# A minibinder against a helical surface of dephospho-CoA kinase

The surface covered by this 74-residue, three-helix minibinder was largely helical: a hydrophobic patch edged by charged side chains, with loops and further helical surface alongside. It belongs to dephospho-CoA kinase from Pseudomonadota, the enzyme that completes coenzyme A biosynthesis.

Target sequence: MQAEVIMFVVGITGGIGSGKSAATDYLAHQGITIVDADLASRVVVEPGQPALLAIAEHFGKHVITDDGALDRRALREIVFADPDALKALEGITHPAIGDELRRQIAASQSAYTVLVSPLLLETSQKELVDRVLVIDAPAELQVERTMTRDQVPEAQVAAIMKAQLERTKRLDQADDVAENHGSLEALHEQLQVLHQRYLELAQATS

Starting binder sequence: SALEDLIPRLLNMFRMEYEAVVHKLGKGNKDANYAEFLRMQALLEKVLRKGGASDRQVAEALLATEAIRFDAHQ

The two are predicted to dock like this:
């Protein structure tokens, strides 16, 4: 009988356009297992998965393709026609996603494990992590990266204000912050320091 | 409010579904990705207005979808 390994888990989150993928790519190149909540959400609805069967049972067989996969187009038309359908879908998928995340963390063999999730702090996923790293970019920069010439000016101002409020809430819950102001090299330098810190924390936990 | 709670959940679903579209079609298939993006925007606007969203709330949500599109193509 092998002793259970206690896995140190770093949660990575950040706003849209903050550079979470760049951060997780860097840490993956250091040999760290990256558990991605968005990929888990796809896994739990693959053919043969219990959540897919539950979706088909609730919404009907028309949300399943001839190949036995989730017909994502059909499903999102249902959800965007009826807000109660979104609640029903979330009731099926959120527990399955949580189970899949726990399974992947338990299977990790790296010195510590990263859970990357855009909604880490807004969901029970934060309960899976020991330390929160926020990848942070200024609210104006995040909106600038997404602006088009057709945007209404009042909506641009509102988006910046909303992004700043969301940013403040994330920073309040962060154990660590990596600032992304556009330089990949500057981001990597910060992550190198954090990586060494996480290696030390993982050793102390074991 | 119910509407204020619903909008973030709809935007999260929009993000996950659009990222799945881009994954399936490939980032280089820009015209097909954009056509699907516009179709999804129309669906989102429709459900928001059905739920009583103001013109300002719709505009804010649609702007948020542009951030989602940008992020999906990085």
């Amino acid at each position: 009988m092998q002793a259970e390994v206690i896995m140190f888990v770093v949660g990575i989150t950040g706003g849209i356009g903050s550079g979470k993928s760049a951060a997780t790519d860097y840490l993956a190149h250091q040999g760290i297992t990256i558990v991605d909540a968005d990929l888990a959400s796809r896994v739990v609805v693959e053919p043969g998965q219990p959540a897919l069967l539950a979706i088909a049972e609730h919404f009907g067989k028309h949300v399943i393709t001839d190949d036995g996969a989730l017909d994502r187009r059909a499903l999102r038309e249902i959800v965007f026609a009826d807000p109660d359908a979104l609640k029903a879908l979330e009731g099926i998928t959120h527990p399955a996603i949580g189970d899949e995340l726990r399974r992947q963390i338990a299977a990790s063999q790296s010195a510590y494990t990263v859970l990357v999730s855009p909604l880490l702090l807004e969901t029970s996923q934060k309960e899976l992590v020991d330390r929160v790293l926020v990848i942070d970019a200024p609210a104006e920069l995040q909106v600038e990266r997404t602006m088009t010439r057709d945007q209404v000016p009042e909506a641009q101002v509102a988006a910046i204000m909303k992004a700043q409020l969301e940013r403040t809430k994330r920073l309040d819950q962060a154990d660590d912050v990596a600032e992304n102001h556009g330089s990949l090299e500057a981001l990597h330098e910060q992550l190198q320091v954090l990586h060494q810190r996480y290696l030390e924390l993982a050793q102390a936990t074991s | 409010s119910a509407l204020e709670d619903l909008i973030p959940r709809l935007l999260n679903m929009f993000r996950m579904e659009y990222e799945a579209v881009v994954h399936k079609l490939g980032k280089g298939n820009k015209d097909a990705n954009y056509a699907e993006f516009l179709r999804m925007q129309a669906l989102l606007e429709k459900v928001l207005r059905k739920g009583g969203a103001s013109d300002r709330q719709v505009a804010e949500a649609l702007l948020a979808t542009e951030a989602i599109r940008f992020d999906a193509h990085q």

All structures were computed rather than measured, as was every judgment of whether a substitution improved, impaired or maintained binding. Each variant was made from, and compared with, the baseline, meaning the best design up to that point. Substitutions always refer to the binder.

## The hydrophobic patch and its charged rim

Glu17Asn, in helix 1, was predicted to weaken binding greatly. The glutamate had rested against target Arg72 and Arg76 and formed salt bridges with both. The variant could not be placed reliably, but a shorter, neutral amide would presumably be a poor partner for these arginines.

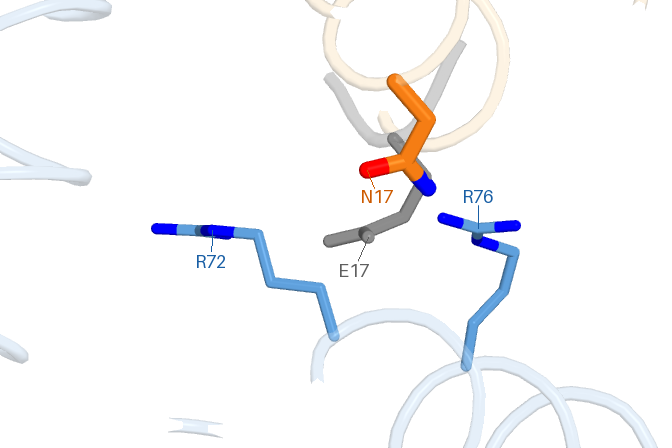
Glu17Asn beside target Arg72 and Arg76, with the old side chain gray, the new one orange and target residues blue. These views use one predicted model apiece and draw its polar contacts as dashes; the text follows the consensus of the predictions, so the two can differ.

Leu43Tyr, in helix 2, was disfavored by the calculation. Leucine had lain against target Phe80, as had binder Leu10, Phe14, Leu44 and Val47. The tyrosine's position was uncertain, though a larger ring with a polar tip may be hard to fit into that cluster.

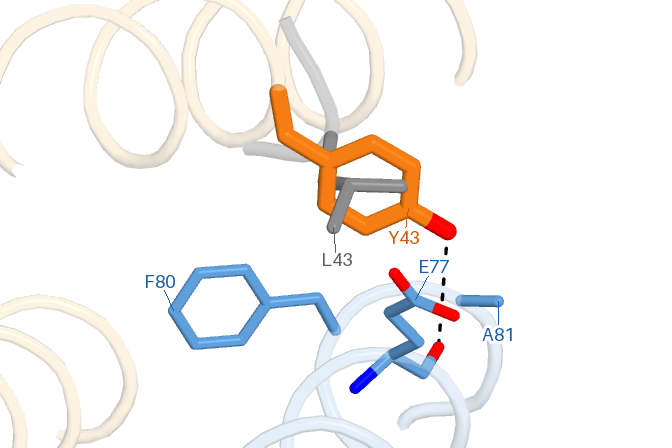
Leu43Tyr with target Glu77, Phe80 and Ala81.

Met13Glu was inferior by the score. From helix 1, methionine had reached target Arg76, Val79 and Leu89. No dependable model of the new complex emerged; the likely cost was putting a carboxylate into largely nonpolar surroundings, even with an arginine nearby.

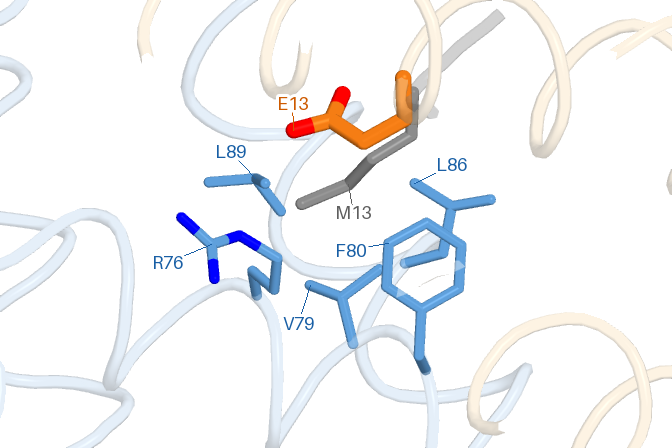
Met13Glu among target Arg76, Val79, Phe80, Leu86 and Leu89.

The charge reversal Arg9Glu, also in helix 1, was predicted to destabilize the complex severely. Arginine had made a salt bridge with target Glu90. The variant's binding geometry was unresolved, but an acid here would be expected to turn attraction into repulsion.

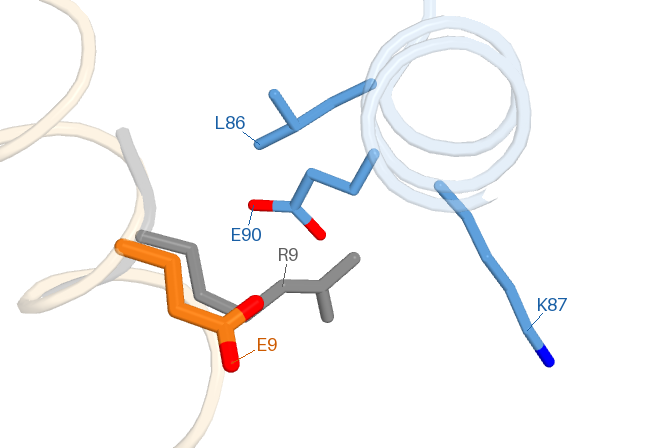
Arg9Glu overlaid on the baseline pose, with target Leu86, Lys87 and Glu90.

## The margins along binder helices 2 and 3

The calculation strongly disfavored Glu66Leu in helix 3. This glutamate had only grazed target Thr146, Thr148 and Gln151, and the variant gave no trustworthy arrangement to inspect. Such light contacts did not explain so large an effect.

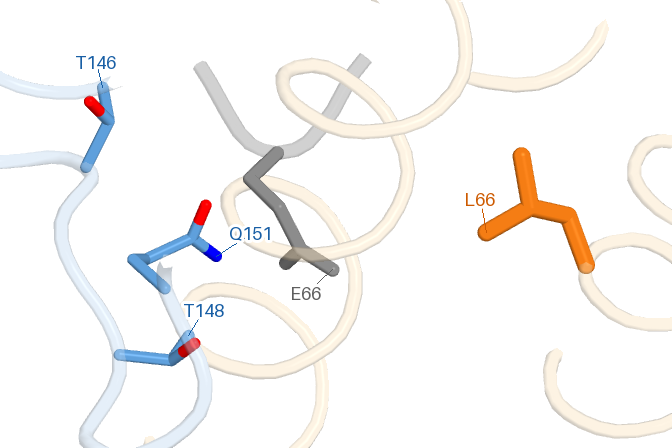
Glu66Leu superposed on the baseline pose, near target Thr146, Thr148 and Gln151.

Lys50Ala, in helix 2, was predicted to be highly damaging. Lysine had donated a hydrogen bond to the backbone of target Ala81, which a methyl side chain cannot do. With the variant's placement in doubt, losing that bond could not be distinguished from other consequences of shortening the side chain.

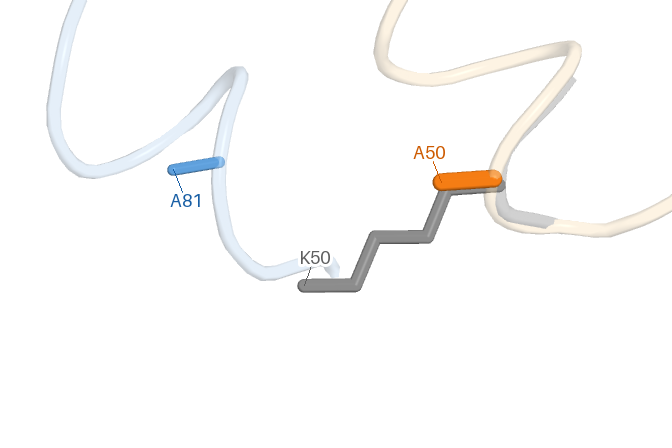
Lys50Ala laid onto the baseline pose beside target Ala81.

Val47Ile was predicted to be tolerated, with no clear gain, so valine stayed. Isoleucine kept the contacts with target Phe80 and Pro83 and added Ala81. Meanwhile binder Met13 traded target Arg76 for Phe80, and binder Lys50 lost its hydrogen bond, so gains and losses may have cancelled.

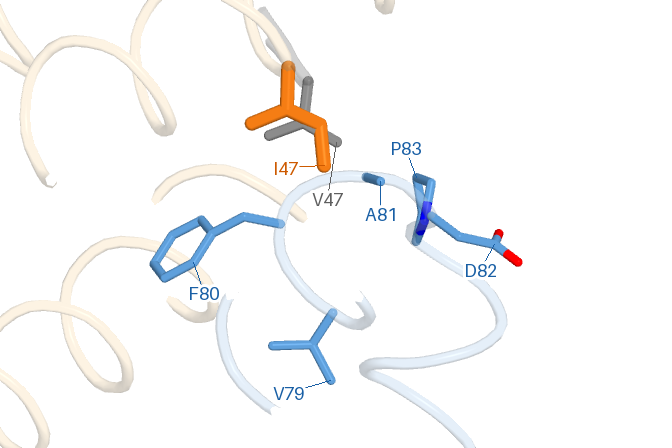
Val47Ile against the target stretch from Val79 to Pro83.

Ala64Thr, in helix 3, was favored by the calculation and entered the baseline. Alanine had made no persistent contact, and threonine only brushed Ile16 in a target loop. Elsewhere, binder Met16, Val47 and Lys50 gained contacts with target Asp38, Asp82 and Pro83, respectively. The benefit may therefore have come from a small adjustment in how the whole binder sat.

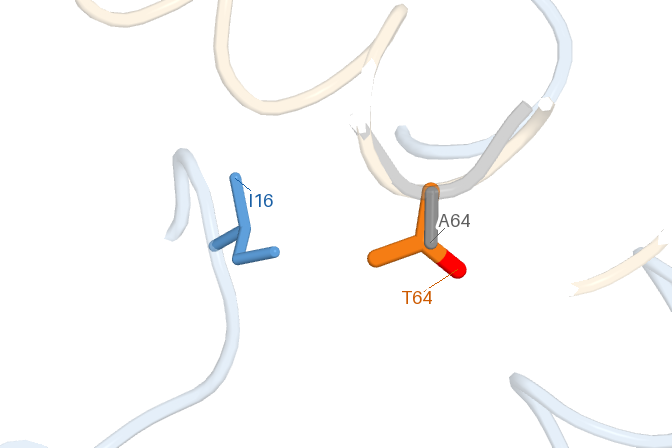
Ala64Thr next to target Ile16.

## The face of binder helix 1

Arg9Lys was far inferior by the score. Like arginine, lysine lay against target Glu90 and formed the salt bridge, so the local contacts did not account for the result. Binder Glu60 and Asp71 gained contacts, while Leu44, Val47 and Lys50 lost theirs with target Phe80, Asp82 and Pro83, respectively. Positive charge alone was apparently insufficient; arginine's reach or flat guanidinium group may matter too.

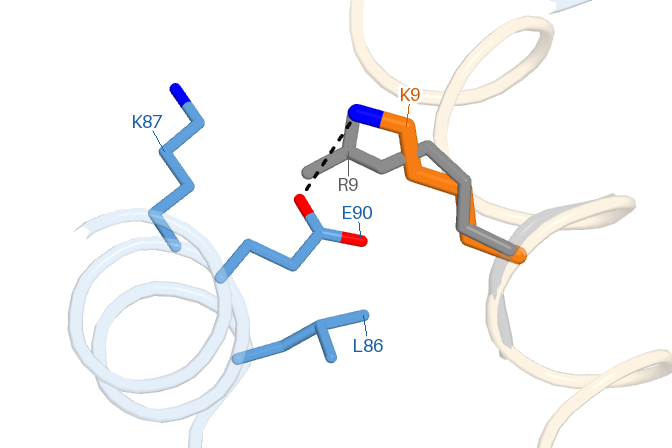
Arg9Lys with target Leu86, Lys87 and Glu90.

Met13Phe was predicted to strengthen binding substantially and was carried forward. In this baseline, methionine had touched target Arg76 and Val79; the ring kept both and extended to Phe80, Leu86 and Leu89. A broad, rigid hydrophobe probably filled the patch more completely. Surrounding contacts shifted as well: binder Arg9 met target Leu86 and binder Ala20 met target Arg72, while the losses included the hydrogen bond from binder Lys50.

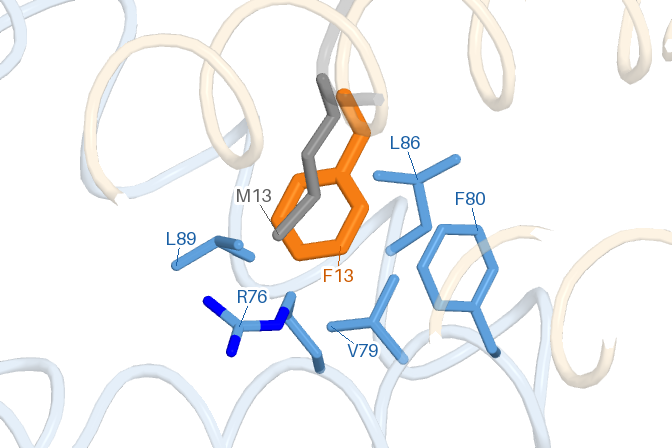
Met13Phe amid target Arg76, Val79, Phe80, Leu86 and Leu89.

## Around target Phe80 and across to binder helix 3

Together, Leu6Val and Leu44Pro were predicted to be damaging. The shorter valine lost leucine's contact with target Pro83. Proline still touched target Phe80, but it lacks a backbone amide hydrogen and may have strained helix 2. Binder Leu43 and Ala67 also parted from target Glu77 and Thr146, respectively. Either substitution, or both, could have been responsible.

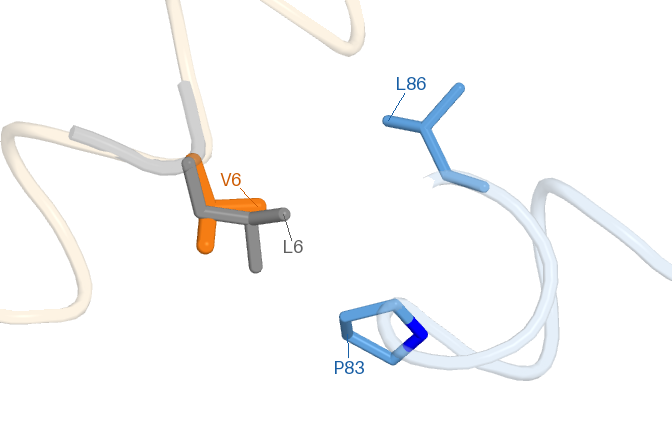
Leu6Val with target Pro83 and Leu86.

The pair Val47Gly and Phe70Arg was superior by the score, and both joined the baseline. Glycine kept only a trace of valine's contact with target Phe80, and arginine found no steady partner where phenylalanine had leaned on target Arg145. Binder Leu43 gained target Arg76 and binder Leu63 gained target Gln156, while binder Ala67 left target Ile16 and Thr146. The helices may have settled differently, but the contacts offered no clear explanation, and neither substitution could be credited alone.

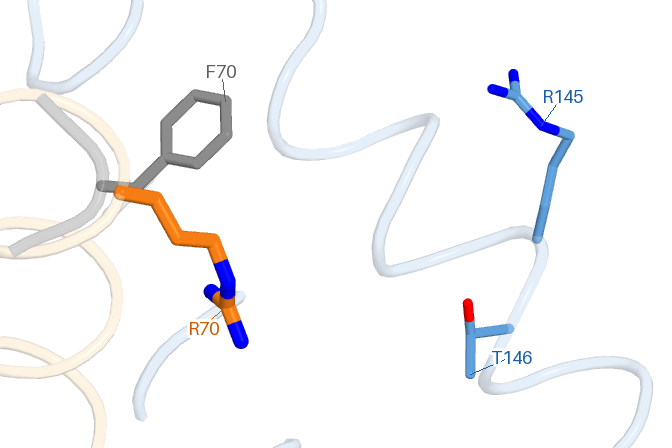
Phe70Arg with target Arg145 and Thr146.

## The target surface from Arg73 to Leu89

Arg39Gln left predicted binding essentially unchanged and was not kept. The arginine in helix 2 had sat near the like charge of target Arg73, which glutamine merely skimmed. Any repulsion relieved was probably minor, perhaps because binder Glu36 already paired with that target arginine.

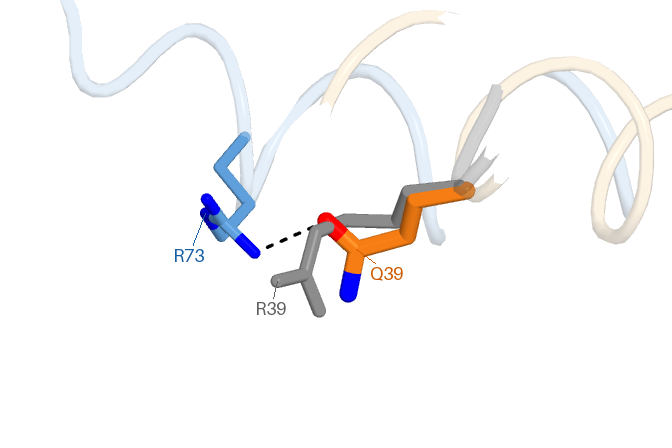
Arg39Gln beside target Arg73.

By the score, Lys50Met was neutral, and lysine remained. Methionine gave up the hydrogen bond to target Ala81 and made no lasting contact, while binder Arg56 picked up target Ala155. Set against the alanine variant, albeit in another background, this suggested that side-chain length mattered more than the bond.

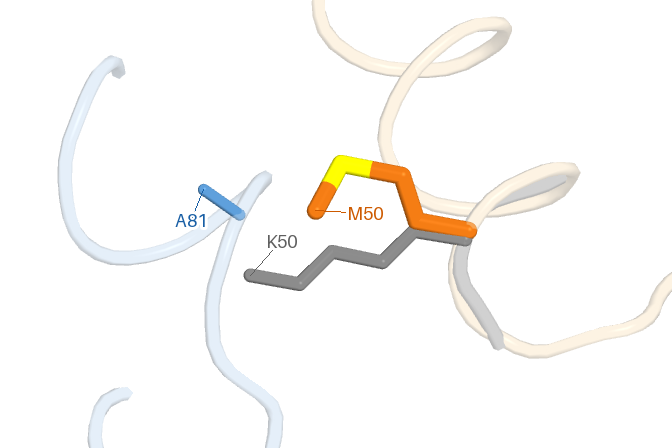
Lys50Met beside target Ala81.

The calculation neither favored nor disfavored Leu10Phe, so leucine was retained. The ring preserved contacts with target Phe80 and Leu86 and added Pro83, but binder Arg9 lost touch with Leu86. Extra bulk here seemed only to redistribute the packing.

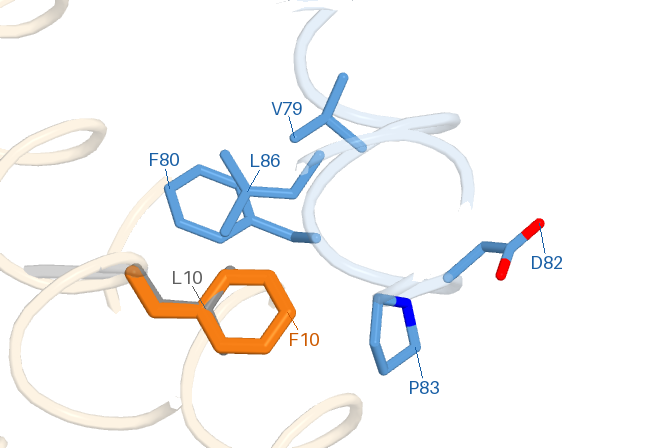
Leu10Phe with target Val79, Phe80, Asp82, Pro83 and Leu86.

Combining Phe13Leu with Gly47Ile was predicted to weaken binding sharply, and neither was adopted. Leucine held target Val79 and Phe80 but no longer reached Arg76, Leu86 or Leu89. Isoleucine contacted target Phe80 and Ala81, and binder Leu43 lost target Arg76. Because isoleucine had been tolerated at position 47 earlier, removal of the ring was the likelier cause, though this variant did not isolate it.

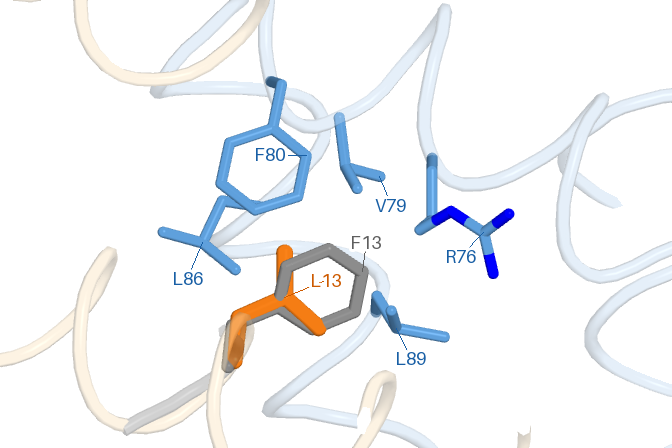
Phe13Leu among target Arg76, Val79, Phe80, Leu86 and Leu89.

## The interface as a whole

The best design carried Met13Phe, Val47Gly, Ala64Thr and Phe70Arg. It was far superior to the start by the score, and its interface was modelled with confidence.

Final binder sequence: SALEDLIPRLLNFFRMEYEAVVHKLGKGNKDANYAEFLRMQALLEKGLRKGGASDRQVAEALLTTEAIRRDAHQ

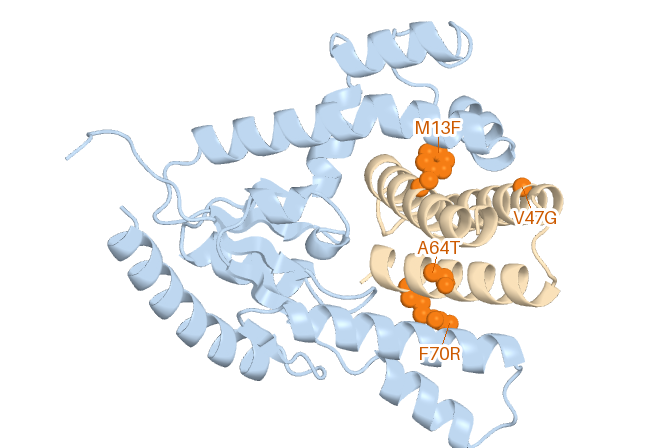
The final complex, with the target pale blue, the binder pale orange and side chains that differ from the start as orange spheres.

The predictions favored a hydrophobic center built around target Phe80. Phenylalanine at binder position 13 spanned the patch from target Arg76 to Leu89, supported by binder Leu10, Phe14, Leu43 and Leu44, while binder Leu6 covered target Pro83. At the rim they favored complementary charges, particularly binder Arg9 against target Glu90 and binder Glu17 against target Arg72 and Arg76. Further modelled salt bridges, from binder Arg15 to target Asp38 and from binder Glu36 to target Arg73 and Arg76, went untested.

At the binder's margins, the calculations preferred Thr64, Glu66, a long side chain at position 50, and Gly47 together with Arg70. They argued against an acid at position 9 or 13, lysine at 9, asparagine at 17, tyrosine at 43, alanine at 50 and leucine at 66, as well as Val6 paired with Pro44 and Leu13 paired with Ile47. Added hydrophobic bulk was predicted to pay off at position 13, where it covered more of the patch, but brought no advantage at 10 or 47.